# Side-chain swaps in a minibinder for the GRK7 RGS domain

The binder covers a mostly helical surface on the RGS domain of bovine rhodopsin kinase GRK7, where proline, isoleucine, leucine and phenylalanine side chains lie among charged and polar ones.

Target sequence: FHSLCEQQPIGRRLFRDFLATVPAYQEARGFLEEVQSWELAEEGPAKGSALQGLVTTCAAAPVPGRPHPFFSPALVTKCQAATTDDDRASLVELAKAEVMAFLQDQPFREFLASPFYDKFL

Starting binder, 80 residues: MSEAAVEKILRAADAFAKILPAQDEEDFRRELGAMLGKGASGEELLDYVSSVMEYHIYFSDSLSIENKKEVKRLRDLILQ

Co-folded model of the target and the binder:
Amino acid sequence: FHSLCEQQPIGRRLFRDFLATVPAYQEARGFLEEVQSWELAEEGPAKGSALQGLVTTCAAAPVPGRPHPFFSPALVTKCQAATTDDDRASLVELAKAEVMAFLQDQPFREFLASPFYDKFL
Amino acid sequence: MSEAAVEKILRAADAFAKILPAQDEEDFRRELGAMLGKGASGEELLDYVSSVMEYHIYFSDSLSIENKKEVKRLRDLILQ
């Protein structure tokens, strides 16, 4: 997963193309795109705003009465309580890891069976 | 890698970026700029640029046949 879907420019693009075709994976895909935008942003007010937006997205992600498919309740609680940008940055890294752990299981297996992976072979 | 080889890669990358659709161009330039800002080696730049070119030649239908041929020419040039 890590080498093919995160590091290789071709594999990463094909995996994102696959995710874009599956409605159930749009939240995970969208979050990773926002994380990348934050990671690539220049230091300044816009980067700070992007960081706060990511934490807000995580804090507001759960639907009452249903467990979130990839954000743990502990992560969500910490995002709701975060007060410093150092804490927020650490929480976004944890959130990214939880999204990646979700994607490594069923979504990755579906990708390997998809036409997108067949093209890569 | 020589400075001349790196300049060739960056010129080819600029020509490639101008061929891309607007969103793909923005993403490519942003990622490449971040690599340059972090001091990426010529080999890292070559691997990245040639791989993104390969994706648009063989794995995407976002480019016309004529534009795919030009990207393939650019990729061959920097891989010499």

All structures and binding outcomes here come from a prediction model, not from measurement. Each variant is built on and compared with the reference, the best design so far. Swaps are always in the binder.

## G37R, S51E and F59I

G37 in helix 2 has no steady target contact. In helix 3, S51 touches target P9, and F59 rests against target I10, L14, K119 and F120. Would G37R, S51E and F59I be a step backward?

Prediction: Yes, modelled binding worsens sharply, and no reliable pose emerges. Losing the aromatic ring may contribute, but the swaps cannot be judged separately.

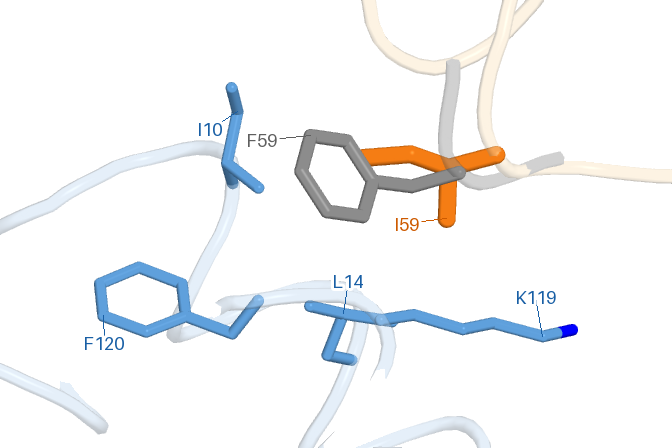
F59I beside target I10, L14, K119 and F120, with the old side chain gray, the new one orange and target residues blue. The close-ups each come from a single predicted structure, whose polar contacts are dashed; the description keeps to bonds found in a majority of the models.

## E31F and A34M

In helix 2, E31 forms salt bridges with target R12 and R13 and a hydrogen bond with Q36, while A34 grazes target L40. Do E31F and A34M improve on the reference?

Prediction: No, expected binding declines steeply, and the binder's placement is uncertain. Removing an acid beside the target's arginines is a plausible cause, as is methionine's added bulk.

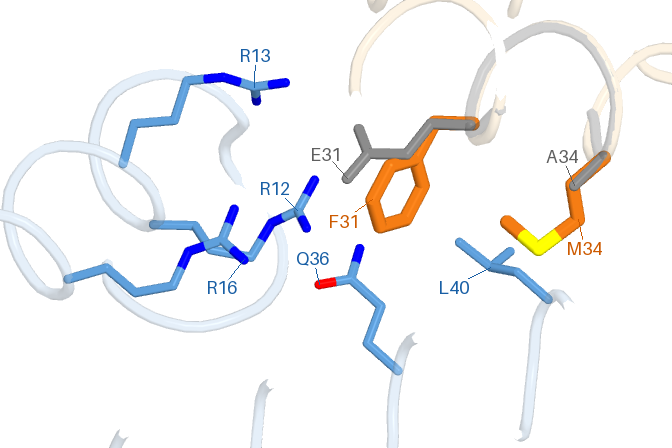
E31F and A34M laid onto the reference pose, near target R12, R13, Q36 and L40.

## R30F and F59V

R30 in helix 2 leans on target L40, and F59 covers the patch around target I10 and L14. Do R30F and F59V improve or worsen binding?

Prediction: They greatly worsen computed binding, leaving no trustworthy pose. Valine may be too short to replace the ring, though R30F could share the blame.

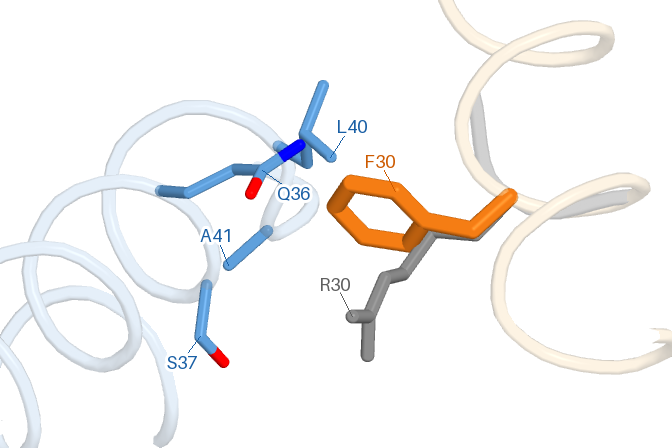
R30F laid onto the reference pose, near target Q36, S37, L40 and A41.

## Y48W, S51L and E54Y

Along helix 3, Y48 and S51 meet target P9, and E54 meets target I10. Would Y48W, S51L and E54Y set the binder back?

Prediction: No, in predicted binding this is more like standing still, and the reference stays. The pose changes, however: W48 brushes target A24 and G65, L51 meets target A24, P69 and F102, and Y54 meets target F102 and D105. The tie therefore says little about how these side chains suit the original site.

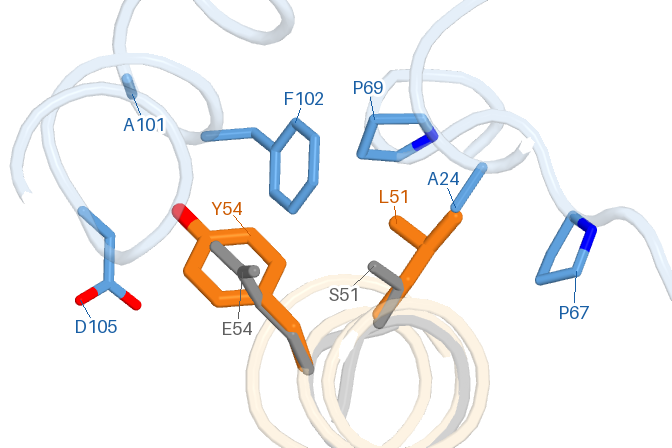
S51L and E54Y near target A24, P69, F102 and D105, with the old binder laid onto the new pose.

## Q23K and R30L

In helix 2, Q23 has no lasting partner, and R30 lies against target L40. Does the variant with Q23K and R30L bind better than the reference?

Prediction: Yes, modelled binding improves, and this becomes the reference. K23 finds no steady contact, while L30 keeps the packing against target L40. Leucine probably suits that nonpolar neighbour better than a charged arginine does, although K23 may also contribute.

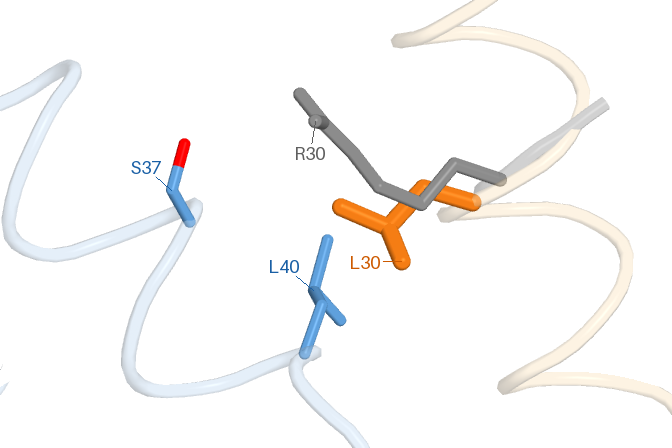
R30L beside target S37 and L40.

## L30M and Y48R

Binder L30 touches target L40, and Y48 sits against target P9. Do L30M and Y48R help or hurt binding?

Prediction: They hurt predicted binding badly, and no dependable pose results. Aromatic rings pack well against proline, so losing tyrosine may matter, as may methionine's flexibility.

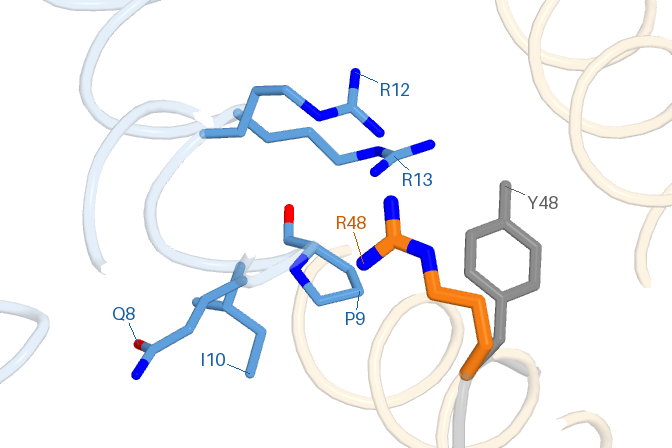
Y48R laid onto the reference pose, near target Q8, P9, R12 and R13.

## I19L, D27E and G37R

I19 in helix 1 and D27 and G37 in helix 2 all lack steady target contacts. Would I19L, D27E and G37R be a step backward?

Prediction: No, they are a step forward in computed binding, and all enter the reference. L19 remains without a partner, but E27 forms salt bridges with target R12, R13 and R16. R37 hydrogen-bonds to the backbone of target L40 and both packs and pairs its charge with target E42. Binder K23 gains a salt bridge to target E33 while nearing the like-charged target R29. The added polar contacts may explain the gain, but no swap is isolated.

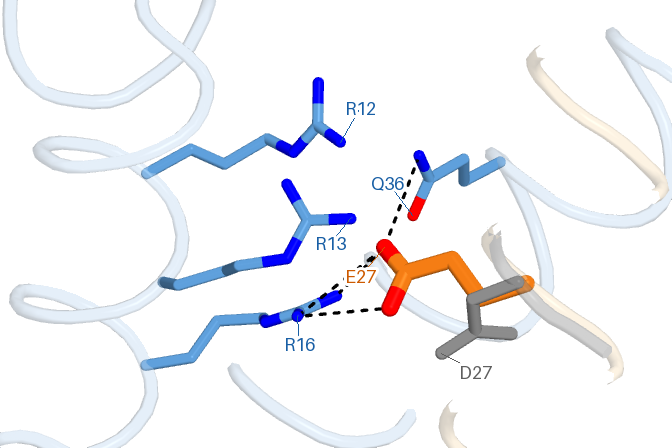
D27E beside target R12, R13, R16 and Q36.

## V52Q and E54V

In helix 3, V52 rests on target R13 and E54 on target I10. Do V52Q and E54V improve on the reference?

Prediction: No, expected binding falls a long way, with no convincing pose. Glutamine may fit poorly in valine's space, or the new valine at 54 may weaken the helix.

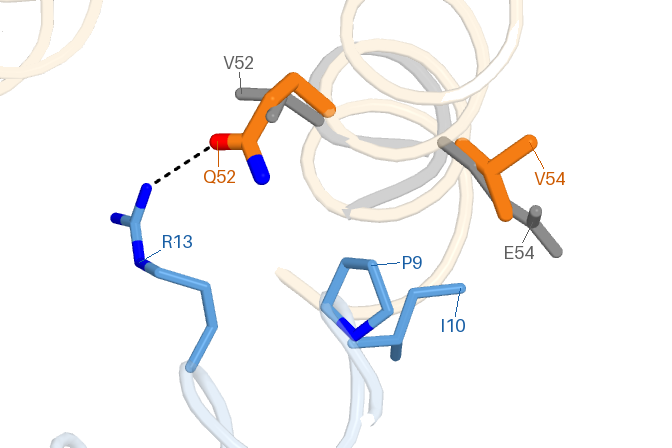
V52Q and E54V beside target P9, I10 and R13.

## E27D

Binder E27 pairs with target R12, R13 and R16. Does shortening it again with E27D improve or worsen binding?

Prediction: It improves modelled binding and is carried forward. D27 has no steady contact, and the salt bridges from binder E31 to target R13 and from binder R37 to target E42 also disappear. Binder K23 no longer sits close to target R29, which may ease repulsion, but the contacts do not readily explain the gain.

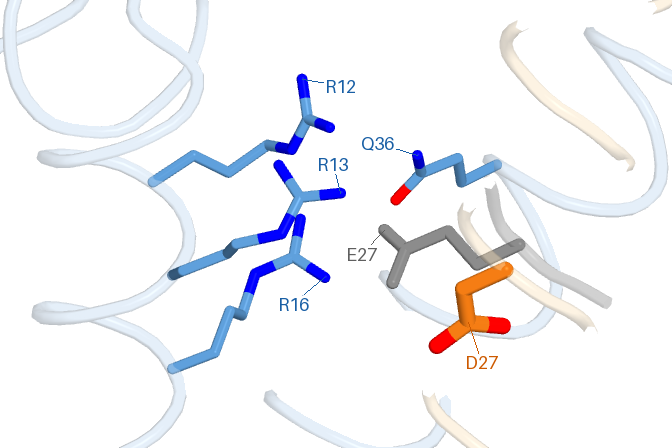
E27D beside target R12, R13, R16 and Q36.

## R37N and E54W

Binder R37 hydrogen-bonds to the backbone of target L40 and lies against target E42, while E54 touches target I10. Would R37N and E54W be a setback?

Prediction: Yes, predicted binding is far worse, and the binder cannot be placed reliably. Asparagine may lack arginine's reach, and tryptophan may crowd target I10.

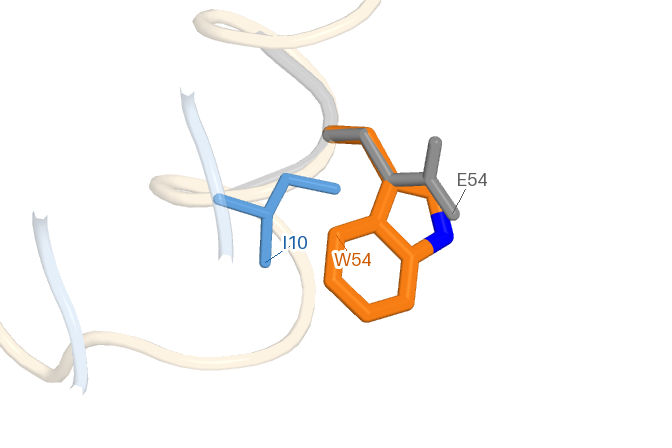
E54W laid onto the reference pose, beside target I10.

## A34I, Y48W and F59Y

Binder A34 meets target L40, Y48 meets target P9, and F59 meets target I10, L14, K119 and F120. Do A34I, Y48W and F59Y give better binding than the reference?

Prediction: No, computed binding declines greatly. Each new side chain keeps those partners, and binder E31 regains its salt bridge to target R13. However, L30 loses target S37, and R37 loses target L40 and E42. The extra bulk may shift helix 2 out of place.

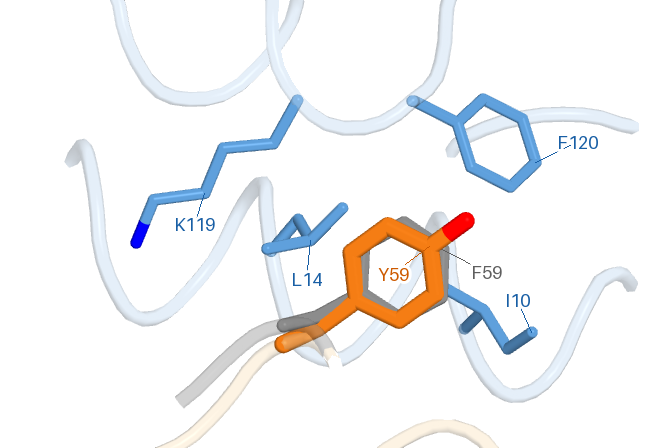
F59Y beside target I10, L14, K119 and F120.

## Y55W

Y55 in helix 3 lies against target R13 and L14 and hydrogen-bonds to target D17. Does Y55W strengthen or weaken binding?

Prediction: It severely weakens modelled binding. W55 touches target I10, R13 and L14, but the bond to D17 is gone. Binder L30 also loses target S37, and F59 loses target F120. Tyrosine seems to offer both a suitable size and a well-placed hydroxyl.

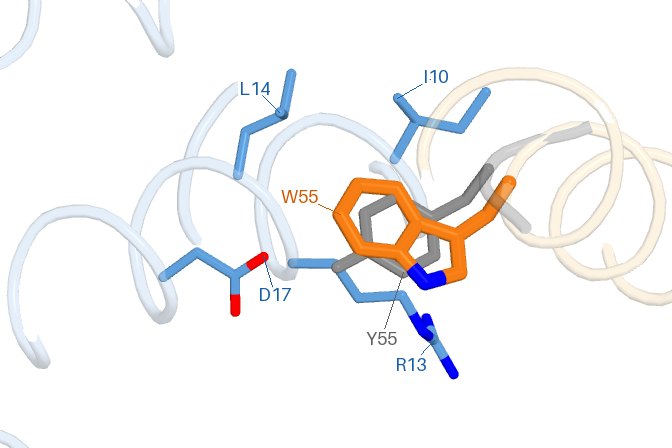
Y55W beside target I10, R13, L14 and D17.

## E26R, E54M and F59P

E26 in helix 2 has no regular partner, E54 touches target I10, and F59 spans target I10, L14, K119 and F120. Would E26R, E54M and F59P be a step backward?

Prediction: Yes, a large one in expected binding. R26 makes no steady contact and M54 keeps target I10, but P59 reaches only target L14 and K119. Proline, being small and disruptive to helices, is a likely but unproven cause.

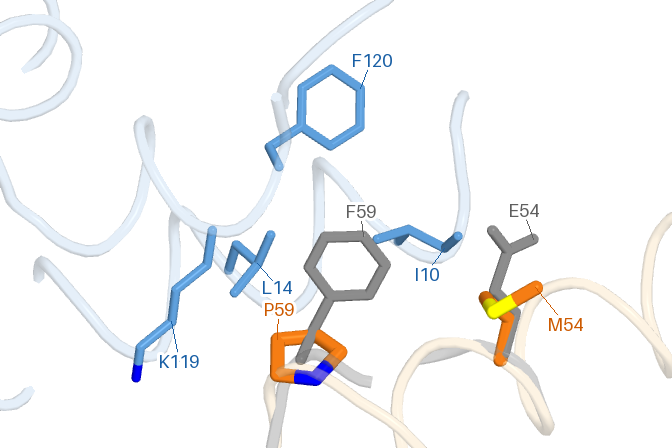
F59P and E54M beside target I10, L14, K119 and F120.

## L30K

Binder L30 nestles against target S37 and L40. Does L30K improve on the reference?

Prediction: No, predicted binding declines. K30 hydrogen-bonds to target S37 and binder E31 regains its salt bridge to target R13, but position 30 no longer touches target L40. The nonpolar packing appears to be worth more than these polar gains.

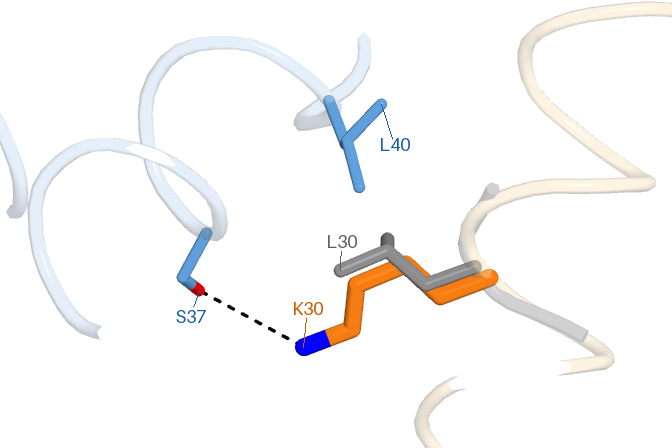
L30K beside target S37 and L40.

## S51M, E54V and Y55K

In helix 3, S51 touches target P9, E54 touches target I10, and Y55 engages target R13, L14 and D17. Do S51M, E54V and Y55K improve or worsen binding?

Prediction: They make computed binding much worse, with no clear pose. Lysine gives up the ring and would bring positive charge near target R13, though the other swaps may also cost something.

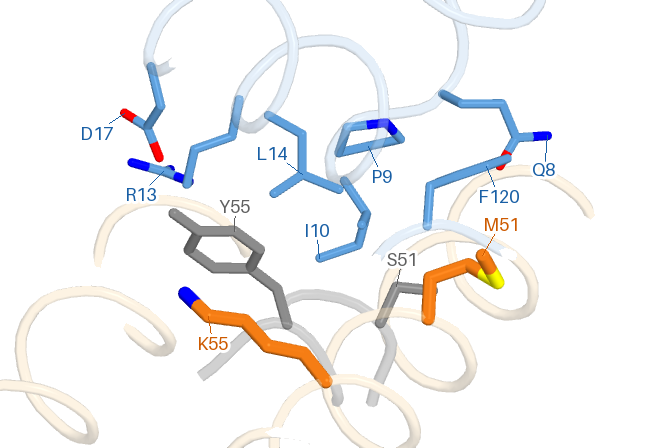
Y55K and S51M beside target P9, I10, R13, L14 and D17.

## Y55Q

Binder Y55 offers packing to target R13 and L14 and a hydrogen bond to target D17. Would Y55Q set the binder back?

Prediction: Yes, modelled binding drops steeply, and the pose becomes uncertain. Glutamine can form hydrogen bonds, so polarity alone seems insufficient without the ring's reach and packing surface.

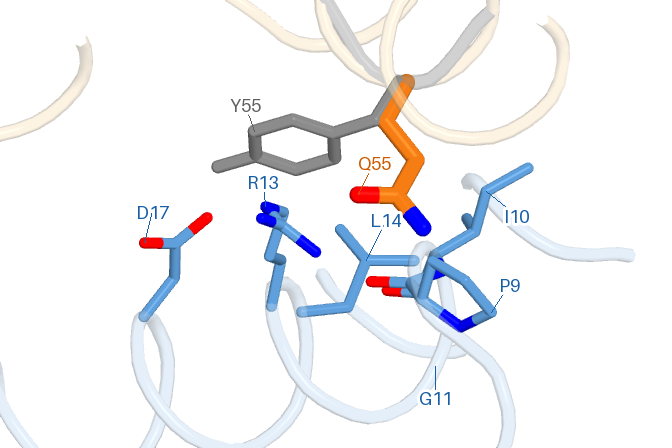
Y55Q laid onto the reference pose, near target I10, R13, L14 and D17.

## E31K, A34L and Y55F

Binder E31 pairs with target R12 and, like A34, touches target L40. Y55 contacts target R13, L14 and D17. Does the variant with E31K, A34L and Y55F bind better than the reference?

Prediction: No, expected binding is far poorer, and the pose changes. K31 pairs with target D105, L34 has no steady contact, and F55 lies against target M100, Q104 and F108. Reversing a charge beside target R12, enlarging position 34 and removing the hydroxyl could each disfavor the original site.

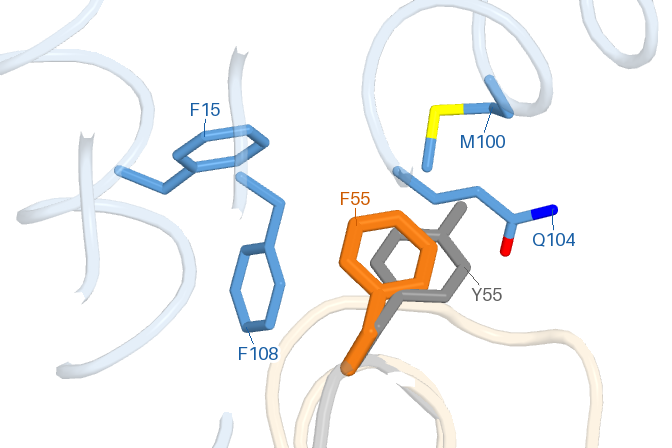
Y55F near target F15, M100, Q104 and F108, with the old binder laid onto the new pose.

## L30I and F59M

Binder L30 touches target S37 and L40, while F59 covers target I10, L14, K119 and F120. Do L30I and F59M help or hurt binding?

Prediction: They hurt predicted binding. I30 keeps target L40 but loses S37. M59 keeps target I10 and L14 and makes a backbone hydrogen bond to K119, but loses F120. Although binder S51 gains target I10, the new shapes probably fit less closely.

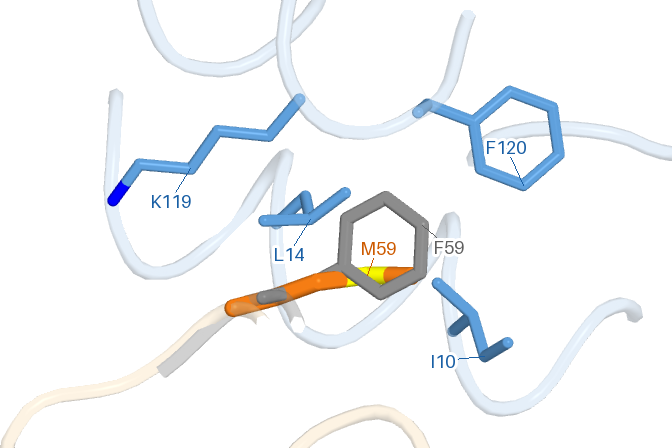
F59M beside target I10, L14, K119 and F120.

## What this target wants from a binder

The best design is the reference reached with E27D. It differs from the start by I19L, Q23K, R30L and G37R and is predicted to bind far better, with a confidently modelled interface.

Final sequence: MSEAAVEKILRAADAFAKLLPAKDEEDFRLELGAMLRKGASGEELLDYVSSVMEYHIYFSDSLSIENKKEVKRLRDLILQ

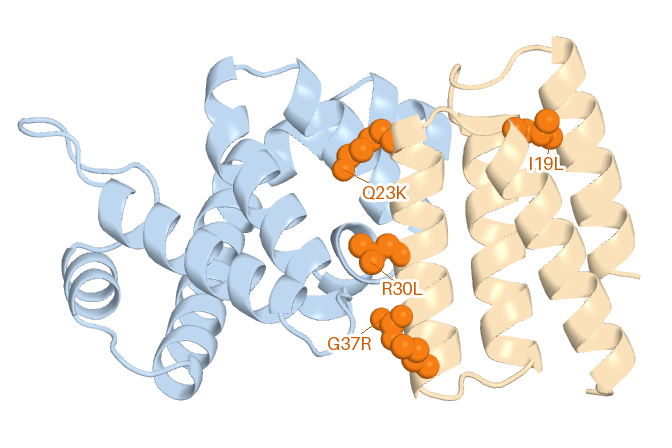
The final complex, with the target pale blue, the binder pale orange and side chains that differ from the start as orange spheres.

On binder helix 3, the predictions favor tyrosine at 55, packed against target R13 and L14 and hydrogen-bonded to D17. Tryptophan and glutamine each fare far worse there. They also favor phenylalanine at 59 over target I10, L14, K119 and F120, with Y48 and S51 on target P9, V52 on target R13 and E54 on target I10, although those positions change only in combined swaps.

On helix 2, they favor leucine over lysine at 30, against target S37 and L40. Combined swaps suggest an acid at 31 for target R12, a small residue at 34 beside target L40, and arginine at 37 to reach target E42 and the L40 backbone.

The predictions argue against crowding these contacts, removing the rings at 55 and 59, or adding salt bridges for their own sake: at 27, an aspartate with no steady partner outranks a glutamate paired with the target's arginines.